A binder for this NUDIX domain-containing protein from Actinomycetes faces a chemically mixed site, where basic and acidic side chains lie among polar loops and a few nonpolar groups. All structures and effects described here are computed, and none rests on a binding measurement.

Target sequence: MIRPRKRVAAYVIRDRRPGAELLVFDHVGMPEAGTQIPAGGVRPGEGLEAAVLREVEEETGLVTASVVRQVTVEDKPHPQTRQPRSTTFFHLQVPADTADAWNHTVRGEDGDAGMTFACRFLPLPLETALADEQDAWLGRVDARWTTGRVSGARPRRCGGRRSGGRRRRG

Starting design, a 78-residue minibinder and the initial lead: MSLSLDDDLGSERFIRRAREIRVRGDNVGYDRLARHLGIFKKRLERRLAADPDDAEARREFKRYKRVLRRLARELDAQ

The predicted pose of the binder on its target:
């Protein structure tokens, strides 16, 4: 029996005027990795909420995050290995006075060299997509947080129309 | 040229680690290994996007695919 490898990912939100911000990181010295959110595998027997809080702490050092809710489950093969992968995305919240930016070094306990992540907050909605389509489900937390890939585009949906407003079923 | 990522992918240490991840059911180690693979792939994709006629990048991409198949066997072996 082959089961998907379980993974978690964290939309860590800071609510601070003028609006919500997303915790992201870059790999110091590895710009090719792209900008990412905290994410990682679930240990055997570990609850998903415990796993996502552990990954946030391990990859960013933050211990102040709290789980708001599960957002979605993404079932898709790993793009390189084709292995079945099930990623549960969570909405987490941190205090408004969380630092704006910092570096955090991940411990390499199982042979991984310690990577250093440059952590920071970006205003939502994002102007640029994250690595590995990690921003794909931000709109399910709040529809206003869907990534704006082309600033200044003038599509018919600009201006705050509700979803579904142009369906023929009235 | 980045020799560290190329060397890591080709080394017996890297393959032995994939084997250890499989044997222990180490989802955390799996995710970190997969991150490394993704970085290497993005480096090659960026080189080919900048210069589609980069013969060395094409050879490296073929090698990457071969390494991926070997790693998949190590990660999926029962």
């Amino acid at each position: 029996m082959i089961r998907p490898r379980k993974r978690v990912a964290a939309y860590v939100i800071r609510d601070r005027r003028p609006g919500a911000e997303l915790l992201v990181f870059d790999h110091v010295g590895m710009p090719e990795a792209g900008t990412q959110i905290p994410a990682g595998g679930v240990r055997p027997g570990e609850g998903l909420e415990a796993a996502v809080l552990r990954e946030v702490e391990e990859e960013t050092g933050l211990v102040t995050a709290s789980v708001v809710r599960q957002v979605t489950v993404e079932d898709k093969p790993h793009p390189q290995t084709r292995q079945p992968r099930s990623t549960t995305f969570f909405h987490l919240q941190v205090p408004a006075d969380t630092a704006d930016a910092w570096n955090h070094t991940v411990r390499g306990e199982d042979g991984d060299a310690g990577m250093t992540f440059a952590c920071r907050f970006l205003p939502l909605p994002l102007e640029t997509a994250l690595a590995d389509e990690q921003d794909a489900w931000l709109g399910r937390v709040d529809a206003r947080w869907t990534t704006g890939r082309v600033s200044g585009a003038r599509p018919r949906r600009c201006g705050g129309r509700r979803s579904g407003g142009r369906r023929r079923r009235g | 040229m980045s020799l560290s990522l190329d060397d890591d992918l080709g080394s017996e240490r890297f393959i032995r680690r994939a084997r250890e991840i499989r044997v222990r059911g180490d989802n955390v180690g799996y995710d970190r290994l997969a991150r490394h693979l993704g970085i290497f792939k993005k480096r090659l994709e960026r080189r080919l996007a900048a210069d589609p006629d980069d013969a060395e990048a094409r050879r490296e991409f073929k090698r990457y695919k071969r390494v991926l198949r070997r790693l998949a066997r190590e990660l999926d072996a029962q």

The first candidate changes the binder from R to K at position 17, in helix 1, and D to T at position 26, in a loop. R17 has no steady target contact, and D26 grazes target R5. The mutant looks like a predicted step backward. It cannot be placed reliably on the target, which these sparse contacts do not explain.

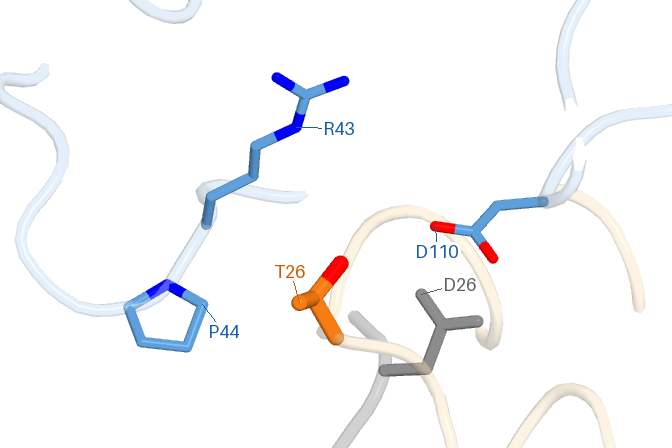
D to T at position 26, with the old side chain gray, the new one orange, and target R43, P44 and D110 blue. Here and below, any dashes link polar atoms that lie close in one sampled model; only those that persist from model to model count as bonds in the text.

Substituting R to I at position 35, in helix 2, replaces a salt bridge to target E59 and packing against target M115. This leaves a weaker predicted binder. No dependable pose emerges, plausibly because isoleucine cannot pair with the carboxylate.

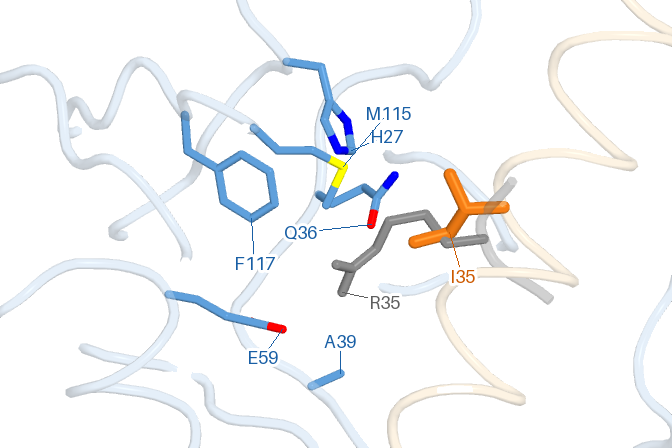
R to I at position 35, with target A39, E59 and M115.

The next candidate alters helix 2: R to A at position 32, L to F at 37, I to T at 39 and R to I at 43. The arginines pair with target E58 and E32, respectively, L37 skims target T81, and I39 rests against target M30 and A33. The modelled interface is worse than the current lead's. Placement is uncertain, perhaps because two salt bridges go, though no substitution is isolated.

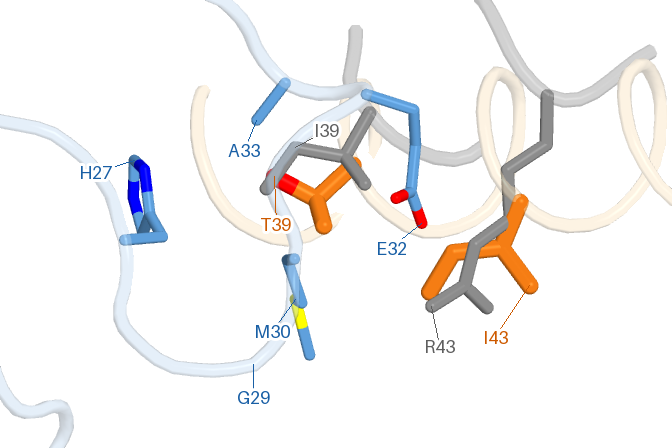
I to T at position 39 and R to I at 43, with target M30, E32 and A33.

N to Y at position 27, in helix 2, replaces an amide that lies against target G41 and hydrogen-bonds to target R5 and the V42 backbone. All told, the variant is expected to bind more weakly. Its pose is unresolved, and the ring may be too bulky here.

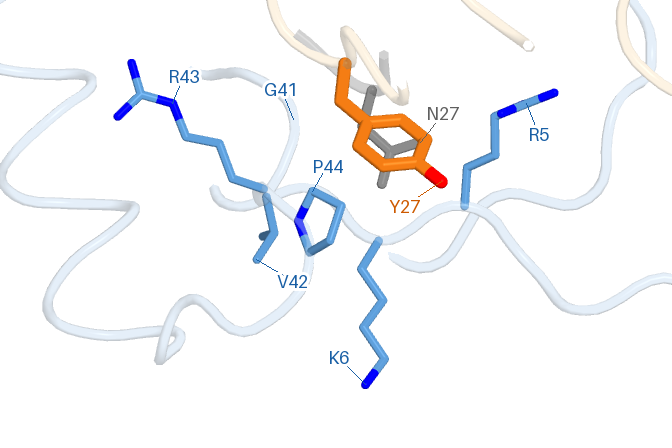
N to Y at position 27, with target R5, G41 and V42.

Another candidate combines N to S at position 27, Y to L at 30, L to T at 37 and R to Y at 43. Y30, also in helix 2, packs against target R5 and Q83 and hydrogen-bonds to target T81; the others make the contacts described above. In prediction, this mutant looks like a setback. It finds no clear pose, possibly because several polar contacts change together.

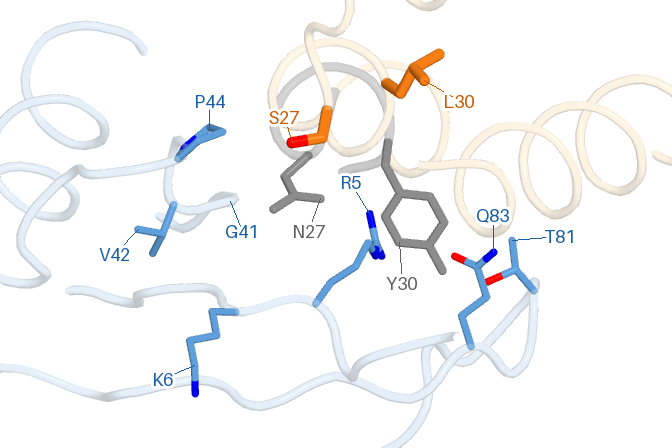
Y to L at position 30 and N to S at 27, with target R5, V42, T81 and Q83.

V to Y at position 28 enlarges a helix 2 residue that lightly touches target G41, R43 and R54. The substitution leaves predicted binding weaker. No reliable complex results, suggesting too little room for a ring.

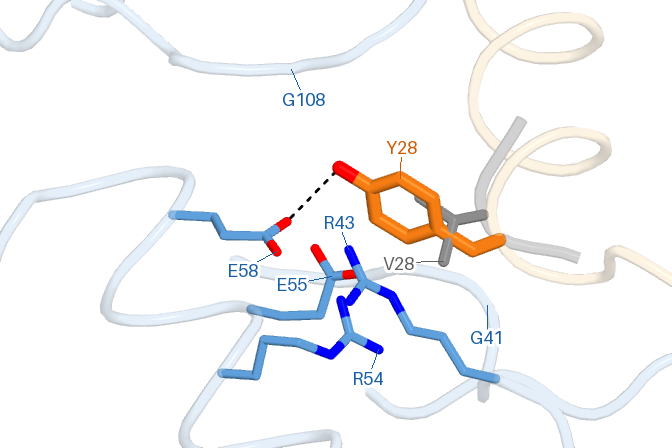
V to Y at position 28, with target G41, R43 and R54.

Still on the starting design, F to L at position 40, in helix 2, accompanies A to R at 72, in helix 3. F40 has no lasting target contact, while A72 just reaches target T81 and Q83. The computed interface is far better, and this candidate becomes the current lead. R72 hydrogen-bonds to the target's Q80 backbone and packs along its T81 and R82, despite the nearby like charge. Binder N27 shifts its packing from target G41 to R5. Arginine's reach is a likely explanation, although L40, still without a steady contact, could help indirectly.

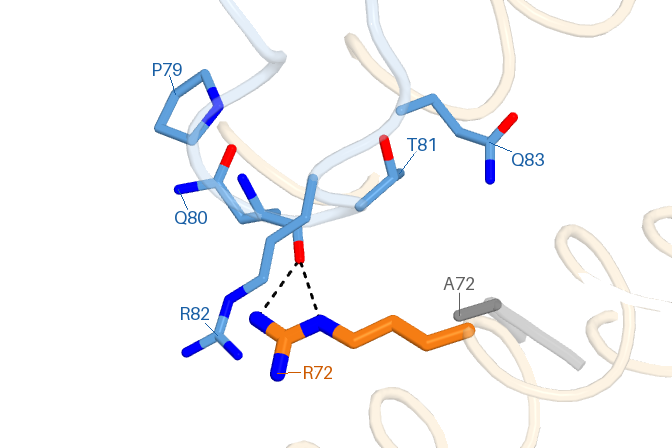
A to R at position 72, with target Q80, T81 and R82.

The following candidate carries R to M at position 22, N to A at 27, K to R at 42 and R to A at 72. R22, in helix 1, has no steady target partner, K42 in helix 2 lies against target E32, and N27 and R72 both bond to target backbone. Overall, the variant is predicted to bind far more weakly. Its placement is unreliable, and losing both backbone hydrogen bonds may contribute.

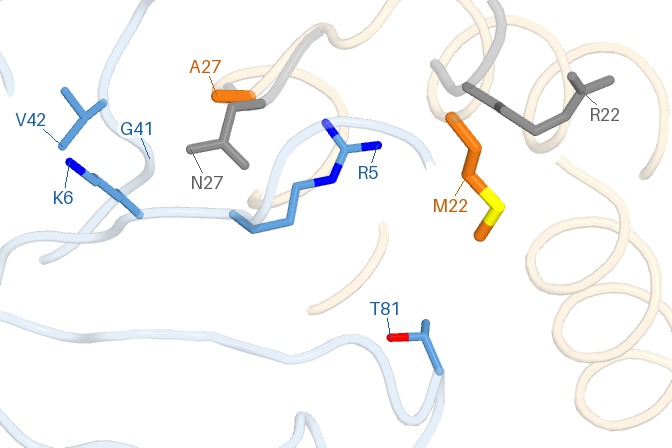
N to A at position 27 and R to M at 22, with target R5, V42 and T81.

D to F at position 76, in helix 3, replaces a hydrogen-bond partner of target Q83. The modelled mutant looks like a step down. The ring contacts target I2, R82, Q83 and P84, but binder L75 loses its packing against Q83. The added surface apparently does not repay the lost interactions.

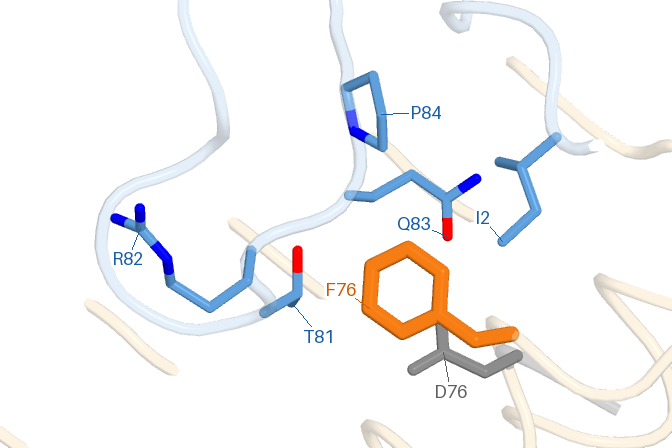
D to F at position 76, with target I2, R82, Q83 and P84.

N to W at position 27 comes with R to K at 35. In the current lead, N27 contacts target R5 and V42, while R35 bonds to the target's A39 backbone and pairs with its E59. The substitutions leave a much weaker predicted binder. No trustworthy pose appears; tryptophan may crowd the site, or lysine may fail to reproduce arginine's hydrogen bonding.

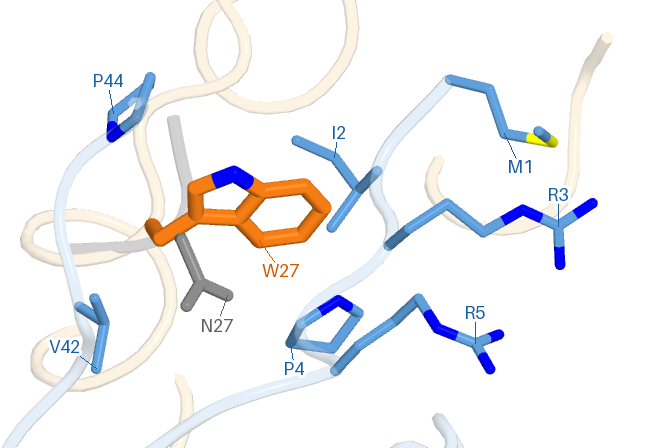
N to W at position 27, with target R3, R5 and V42.

A further candidate joins A to L at position 34, R to Q at 35, I to V at 39 and, in helix 3, L to Q at 71. On the target, A34 meets H78 through packing and a backbone hydrogen bond, R35 holds A39 and E59, I39 touches M30 and A33, and L71 touches T81. The predicted interface is far worse than the current lead's. The pose is undefined, with crowding at position 34 and lost charge at 35 both possible causes.

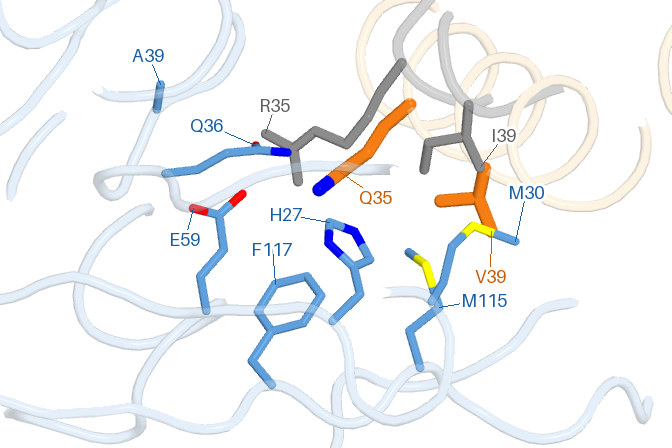
R to Q at position 35 and I to V at 39, with target M30, A39 and E59.

N to D at position 27 puts a charge on the residue touching target R5 and the V42 backbone. On balance, the variant is expected to bind more strongly, and it becomes the current lead. D27 forms salt bridges with target R3 and R5 and hydrogen-bonds to the target's K6 backbone, while binder V28 gains packing against target R43. Aspartate probably suits this basic patch by adding negative charge without bulk.

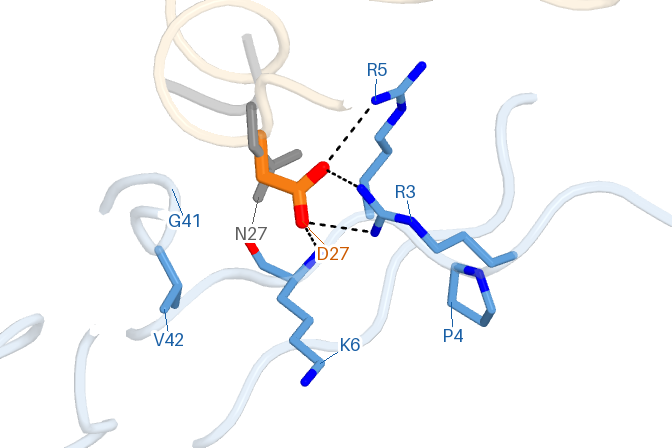
N to D at position 27, with target R3, R5 and K6.

I to V at position 21 shortens a helix 1 residue that grazes target R5. The prediction looks like a wash, so the current lead stays. Valine keeps that marginal contact, which may explain the tolerance, although binder I39 loses its packing against target M30.

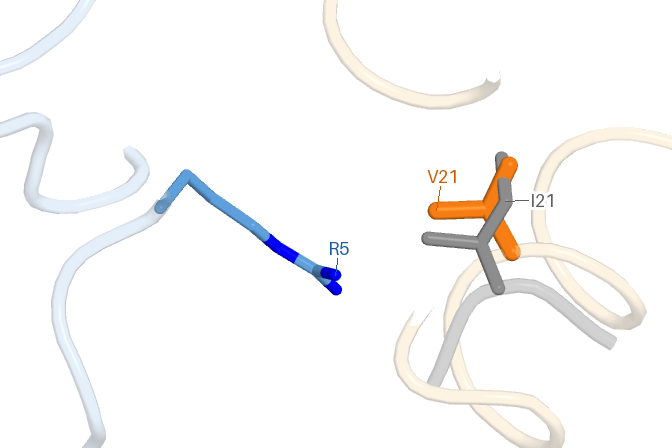
I to V at position 21, with target R5.

Next come G to D at position 10, R to E at 13, D to S at 31 and I to L at 39. G10, in a loop, and R13, in helix 1, lack steady target contacts. In helix 2, D31 pairs with target R7 and touches target G40, and I39 meets target M30. The set leaves a stronger predicted binder, and all four carry forward. S31 keeps only the G40 contact, L39 packs against target H27, M30 and A33, and binder K42 gains a salt bridge to target D132. Leucine may fit better, but the contributions cannot be separated.

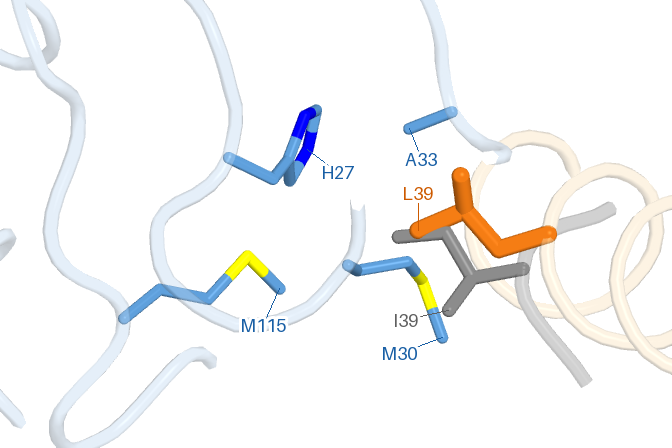
I to L at position 39, with target H27, M30 and A33.

G to Q at position 38 and R to F at 43 replace helix 2 residues that only brush target Q80 and E32, respectively. The computed interface is much worse than the current lead's. No convincing pose remains. Such light contacts explain little, though glycine may let the helix approach closely.

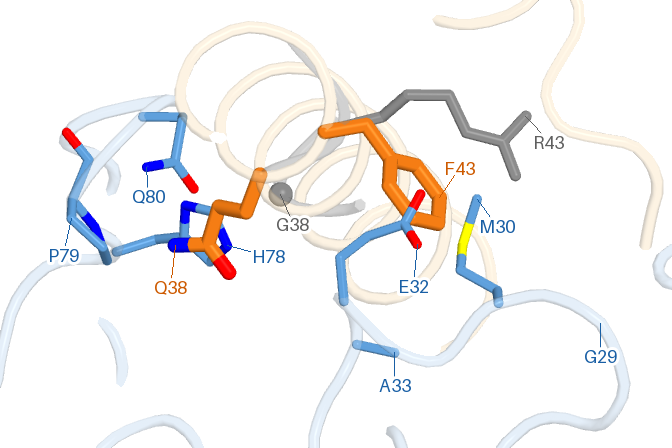
R to F at position 43 and G to Q at 38, laid onto the earlier design's pose, with target M30, E32, H78 and Q80.

The best design, predicted to be far better than the start, carries D10, E13, D27, S31, L39, L40 and R72: MSLSLDDDLDSEEFIRRAREIRVRGDDVGYSRLARHLGLLKKRLERRLAADPDDAEARREFKRYKRVLRRLRRELDAQ

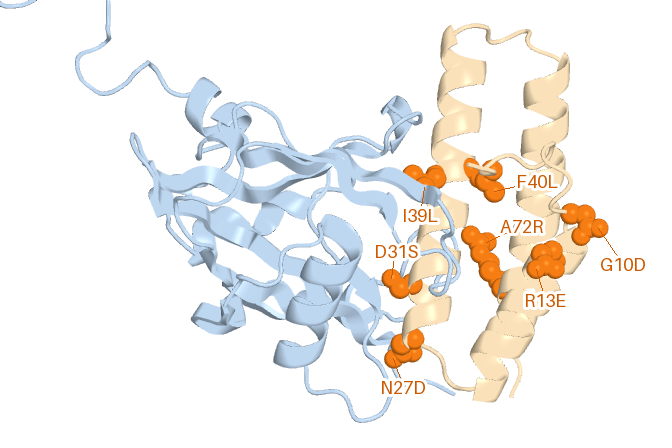
The final complex, with the target pale blue, the binder pale orange and side chains that differ from the start as orange spheres.

For this target, the predictions favor matched charges along binder helix 2: a small acid at position 27 for target R3 and R5, arginine at 35 for target E59, and basic residues at 42 and 46 for target D132 and E32. Between these, the best design has tyrosine at 30, small residues at 31, 34 and 38, and leucine at 39 against target M30, though none is tested alone. In helix 3, the favored residues are arginine at 72, introduced together with L40, and aspartate at 76, both hydrogen-bonding to the target loop from Q80 to Q83. The predictions argue against aromatic rings at positions 27, 28 and 76, and against replacing binder R35.